# Designing a minibinder against a Synechococcus DM13 protein

A loop tyrosine, with an aromatic ring to lean against and a hydroxyl for hydrogen bonds, marks this site on an electron transfer DM13 family protein from an unclassified Synechococcus. All structures and outcomes below are predictions from a structural model, plausible but unverified by experiment.

Target sequence: MDGVWVTPMLQRTSLAAAALGLSLIPLQACAQPIQRSGRFLAAEHPAAGEVRLEQRNGNATLVFSQDFRTTDQAPDLFVVVSPMAMPLENSPAPAYPLTPGTFRVVAPLKATSGSQRYGLPADLKTSEQRSVLIWCRQYNATMSWAQLE

Starting 93-residue minibinder: SEEEAVERAKELVEKQKELLEEAREAKENGELKELKKLKEHIRLAHNAIRNLASQYPDNETMKEYLKTAKELVKEVEKIVKELEEIVKEEEEQ

Predicted starting complex, target first:
């Protein structure tokens, strides 16, 4: 539905006897964080799991699902983001290399499986990022990727 | 530049040769999981060399590096198959 929680109003008082006034505790409408997400898809290797983009207090975080998995057979893996929704469309298999200057490195990959969190750089325009990739820097090869929809 | 790509391809071939030496050791030690990881690293290096060579298709030195990279992949694939046969035979006895 819409991305806004609606509230409003009032604090609850649990001590009110039935004859006294009812305090209403408003559920204030909070602006919901804009969250985009996607499933990890294979590039050079199979993948599983999902990523979502959370925004809180002006900070953006990529969150990998518990069932996240990418290859454990490649060295030097990084989490990177791209403004392209289809960043590998014109990148030749099997390596799916990335062109310098077309993506931003977020951090080294912490683990090849399981739930993980990555804070995005503050100077990055997070609304413009459309995909997340697991990238081998040493060989310029993309192992897996996800569209942020 | 073309010169930088040729130098990078040379470095990648040398890395493949180092990894192949490690693969021969892994085979001697019966370490099939480590050996398969080394094969994948050698394949990743080959794919990087192939991308570099595709940018300069008329460069004869790049063609030779790519040819060498393909041969090194075939060699580690052979080493993997040999260890797989040894492990299979041991399980059948």

The binder's first helix approached the target's Gln138 and Tyr139. Its second helix also met Tyr139 and Met143, along with loops bearing the target's Glu44 and His45, Gln73 to Pro75, and Pro94 to Pro97. Every change was made in the binder and judged against the baseline, the best design up to that point.

## Around the target's Gln138 and Tyr139

Our model suggested that the first trial, p.Arg8Leu + p.Ala45Met, greatly hindered recognition of the target. The binder's Arg8 had hydrogen-bonded to the backbone of the target's Gln138, and its Ala45 had rested against Tyr139. Leucine cannot make that bond and methionine needs more room, but the variant could not be placed reliably, and neither change could be blamed alone.

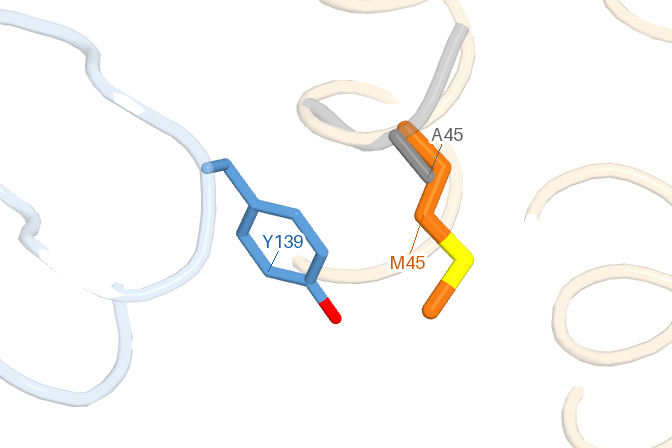
The p.Ala45Met change beside the target's Tyr139, with the old side chain gray, the new one orange and target residues blue. Here and below, any dashes link polar atoms that lie close in one sampled model; the text follows the consensus of the predictions, so the two can differ.

In the first helix, p.Arg8His + p.Leu19Ala had a roughly neutral predicted influence on binding, and the baseline stayed. The bond to the target's Gln138 disappeared, as did the faint touch of the binder's Leu19 on Tyr139. The binder's His41 gained contact and a hydrogen bond with Tyr139, perhaps compensating. The Arg8 bond therefore seemed dispensable here.

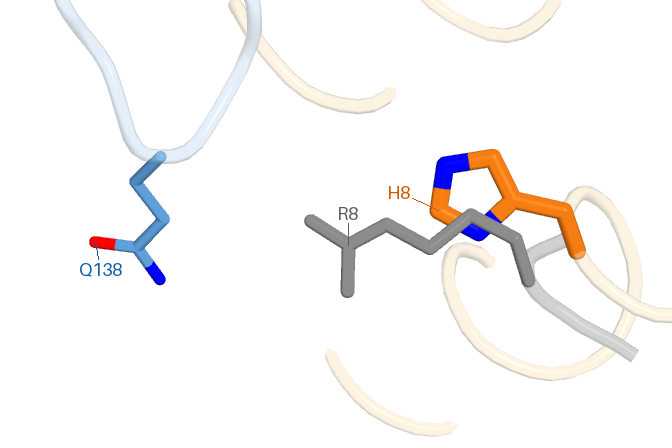
The p.Arg8His change near the target's Gln138.

In the p.Lys37Thr + p.Ala45Met variant, predicted binding was far weaker than in the baseline. The binder's Lys37 had only grazed the target's Asp72 and Gln73, and the variant had no dependable placement. Methionine at binder position 45 had now featured in both large losses, suggesting crowding against Tyr139, although it was never tested alone.

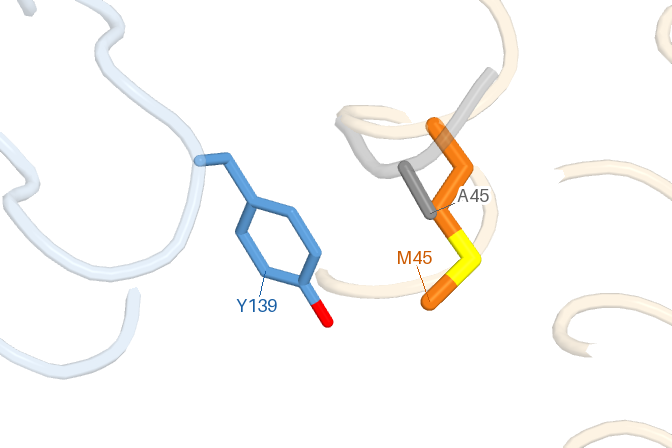
The p.Ala45Met change next to the target's Tyr139.

## The second helix and the target's Glu44 and Gln73 loops

The model suggested that p.Leu44Lys + p.Ala45Asn severely hindered recognition. The binder's Leu44 had nestled among the target's Glu44, Ala74, Tyr139 and Met143. Lysine kept those neighbours, adding a salt bridge to Glu44 and a hydrogen bond to His45, while asparagine still touched Tyr139. Elsewhere, the binder's Arg43 gained a salt bridge, but its Glu40 and Asn47 lost hydrogen bonds. Burying polar groups in a largely nonpolar patch probably cost more than the new bonds repaid.

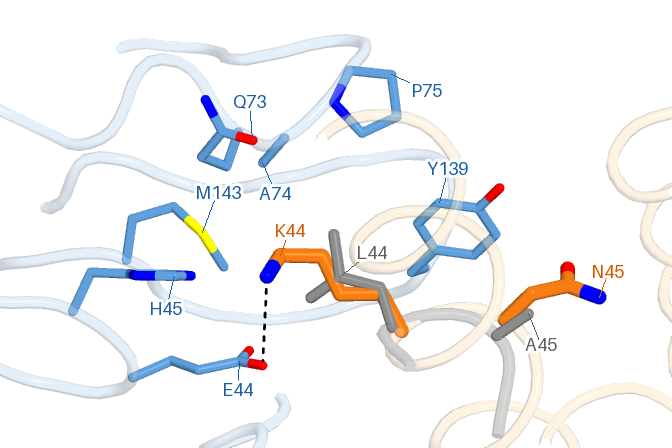
The p.Leu44Lys + p.Ala45Asn changes among the target's Glu44, His45, Ala74, Tyr139 and Met143.

At the edge of the binding region, p.Lys36Gly was predicted to be about neutral and was not kept. Lysine and glycine alike lay at the very limit of contact with the target's Gln73, so there was little to lose.

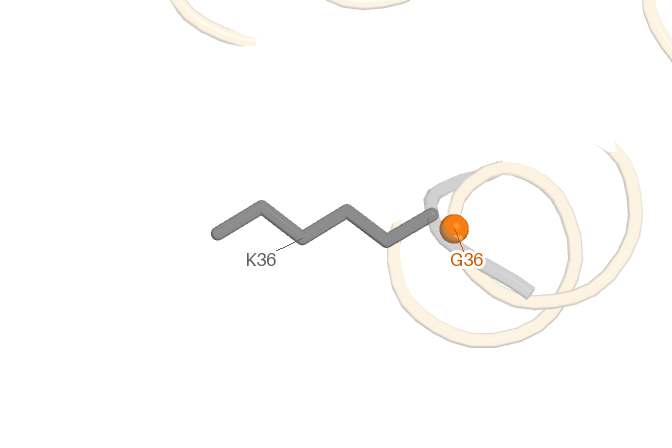
The p.Lys36Gly change, with no target residue close enough to draw.

With p.Lys37Glu + p.Leu44Trp, the modelled association was much weaker than the baseline's, and no trustworthy pose emerged. Tryptophan may have been too large for the space the binder's Leu44 had filled, while glutamate may have been repelled by the target's nearby Asp72.

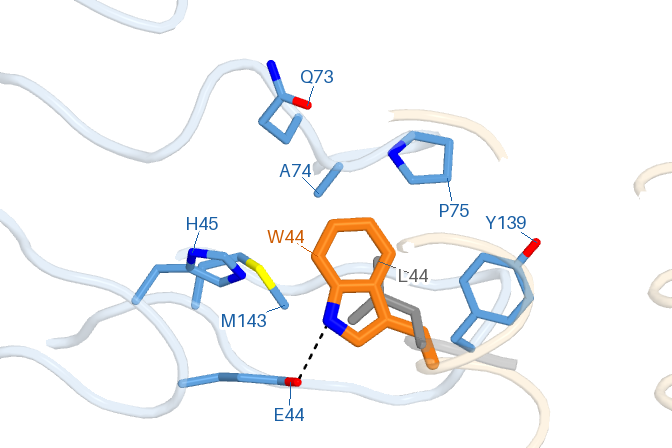
The p.Leu44Trp change amid the target's Glu44, Ala74, Tyr139 and Met143.

Our model suggested that p.Glu40Lys + p.Arg50Asp enhanced recognition, and this variant became the baseline. The binder's Glu40 had held a negative charge close to the target's Glu44. Lysine turned that repulsion into a salt bridge, kept the hydrogen bond to His45 and lay along Gln73 and Ala74. The binder's Asp50 mostly lost arginine's contact with the target's Pro94, and its Asn47 no longer bonded to Glu44. Charge matching at position 40 was the likeliest explanation, though the changes were not separated.

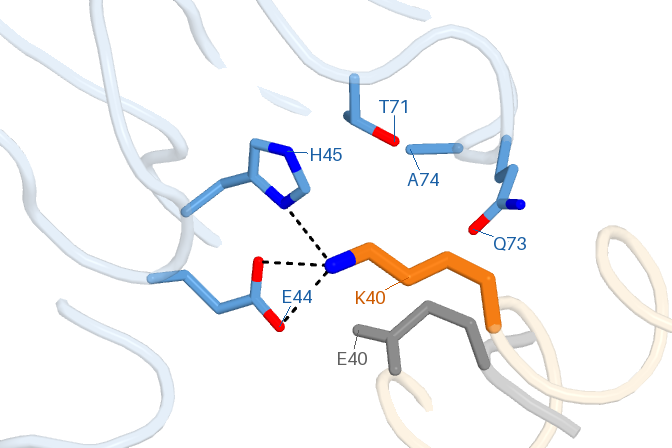
The p.Glu40Lys change facing the target's Glu44, His45, Gln73 and Ala74.

## The target's proline-rich loop and neighbouring Gln138

Within the binding region, p.Asn47Leu + p.Asn51His was predicted to favor binding, and both changes were carried forward. The partners stayed the same: the target's Pro94 and Ala95 for binder position 47, and Pro97 for position 51. Those side chains offer no hydrogen bonds, so leucine and a histidine ring plausibly suited them better than small amides. The binder's Arg43 also gained a salt bridge to the target's Glu44.

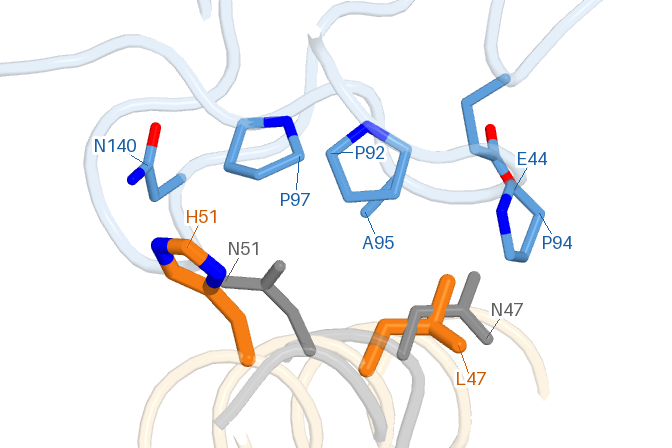
The p.Asn47Leu + p.Asn51His changes beside the target's Pro94, Ala95 and Pro97.

In the p.Arg8Lys + p.His51Arg variant, computed binding was weaker than in the baseline. Lysine lost the bond to the target's Gln138, while the new arginine stayed on Pro97 and bonded to the backbone of Tyr139. The binder's His41 shifted its hydrogen bond from the target's Gln73 to Tyr139, and its Leu44 and Ala48 lost contact with Ala74 and Tyr139, respectively. Looser packing may have outweighed the added bond.

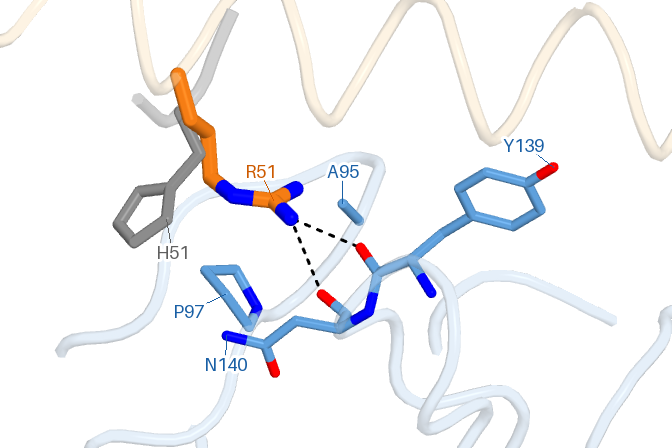
The p.His51Arg change near the target's Pro97 and Tyr139.

The model suggested that p.Arg8Met + p.Lys15Arg sharply hindered recognition. Methionine made no lasting contact with the target. The binder's Lys15 had skimmed the target's Gln138 and Tyr139, whereas arginine skimmed only Tyr139, and the binder's His41 again switched from Gln73 to Tyr139. These shifts did not explain so large a loss, since the Arg8 bond had earlier been given up without evident cost.

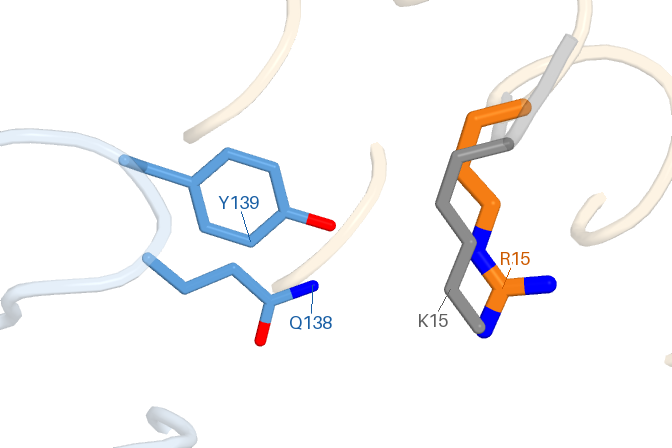
The p.Lys15Arg change near the target's Gln138 and Tyr139.

## Between the target's Gln73 and Tyr139

Tried on the current baseline, p.Lys36Gly favored predicted binding and was adopted. Glycine remained marginal to the target's Gln73, so the differences lay elsewhere. The binder's Lys15 settled against the target's Gln138, and its Gln16 and His41 hydrogen-bonded to Tyr139. His41 gave up Gln73, and the binder's Leu44 left Ala74. A small repositioning may have helped, but the same change had been neutral before, so any benefit seemed to depend on the surrounding sequence.

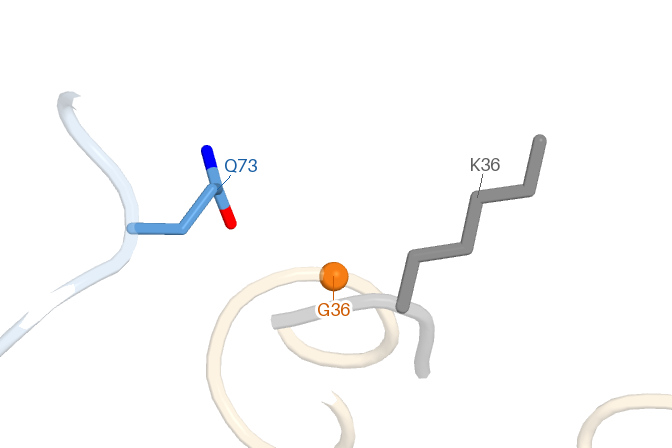
The p.Lys36Gly change near the target's Gln73.

In the p.His41Phe + p.Leu44Tyr variant, the predicted interaction was far weaker than in the new baseline, with no reliable docking. The binder's His41 had touched the target's Pro75 and Tyr139 and hydrogen-bonded to the latter, which phenylalanine cannot do. Tyrosine may also have overfilled the space left by the binder's Leu44.

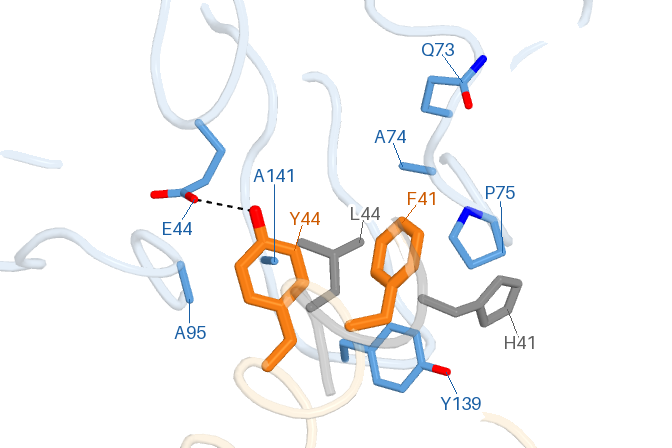
The p.Leu44Tyr + p.His41Phe changes among the target's Glu44, Pro75 and Tyr139.

Our model suggested that p.Gln16Phe hindered recognition. The glutamine had hydrogen-bonded to the target's Tyr139, whereas phenylalanine found no consistent contact. Because this change came alone, it was comparatively direct evidence for a polar partner here: a second ring need not stack on the tyrosine.

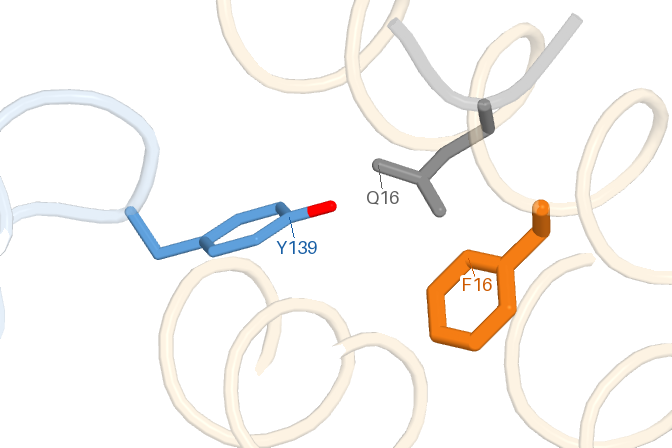
The p.Gln16Phe change beside the target's Tyr139.

In the middle of the binding region, p.His41Phe + p.Leu44Ser was predicted to disfavor binding strongly, leaving the pose uncertain. Serine would cover little of the surface that leucine had covered on the target's Tyr139 and Met143, and phenylalanine again removed a hydrogen-bonding group. Every replacement of the binder's Leu44 had fared badly, although each came with another change.

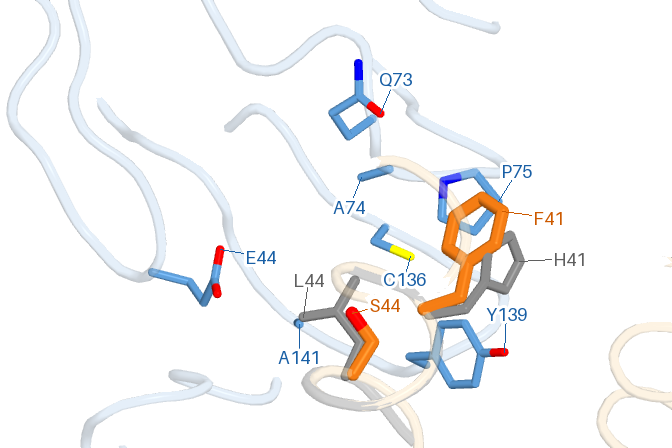
The p.Leu44Ser + p.His41Phe changes, laid onto the earlier design's pose, near the target's Glu44, Pro75 and Tyr139.

With p.Leu19Ile + p.Lys40Ile, modelled binding was much weaker than in the baseline. Binder position 19 remained peripheral to the target's Tyr139. Isoleucine at position 40 kept contact with the target's Gln73 but lost Ala74, the salt bridge to Glu44 and the hydrogen bond to His45. Those losses probably dominated, consistent with the earlier gain when lysine arrived.

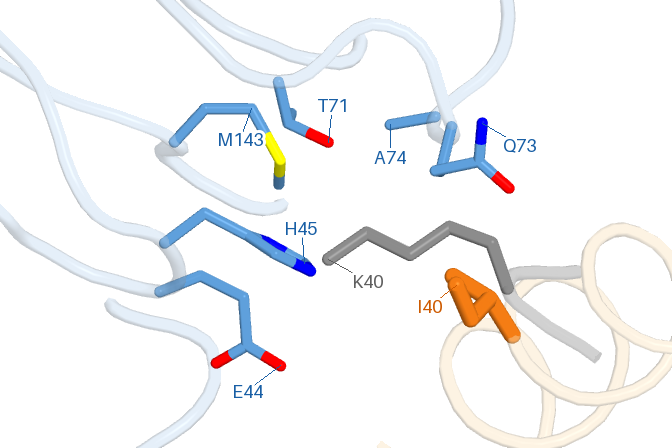
The p.Lys40Ile change facing the target's Glu44, His45, Gln73 and Ala74.

## The whole interface

The best design carried p.Lys36Gly + p.Glu40Lys + p.Asn47Leu + p.Arg50Asp + p.Asn51His. It was predicted to bind far better than the starting design, with a confidently modelled interface.

Final sequence: SEEEAVERAKELVEKQKELLEEAREAKENGELKELGKLKKHIRLAHLAIDHLASQYPDNETMKEYLKTAKELVKEVEKIVKELEEIVKEEEEQ

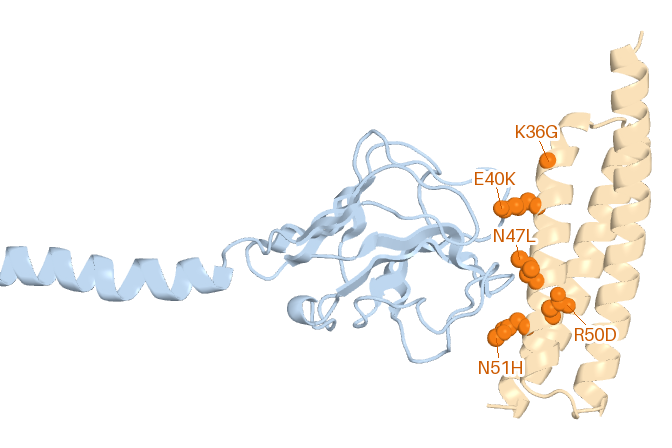
The final complex, with the target pale blue, the binder pale orange and side chains that differ from the start shown as orange spheres.

The predictions favored surrounding the target's Tyr139 with compact nonpolar side chains, the binder's Leu12, Leu44, Ala45 and Ala48, and with hydrogen-bonding partners, Gln16 and His41. They favored positive charge at binder positions 40 and 43, facing the target's Glu44, with Lys40 also reaching His45. Leucine at binder position 47 and histidine at 51 suited the proline-rich loop, while the binder's Lys15 and Lys37 lined the target's Gln138 and Gln73.

The predictions argued against an acidic or nonpolar residue at binder position 40, phenylalanine at 16 or 41, anything bulky or polar at 44, and enlarging Ala45. Apart from position 16, these cautions rested on paired changes and were correspondingly less certain.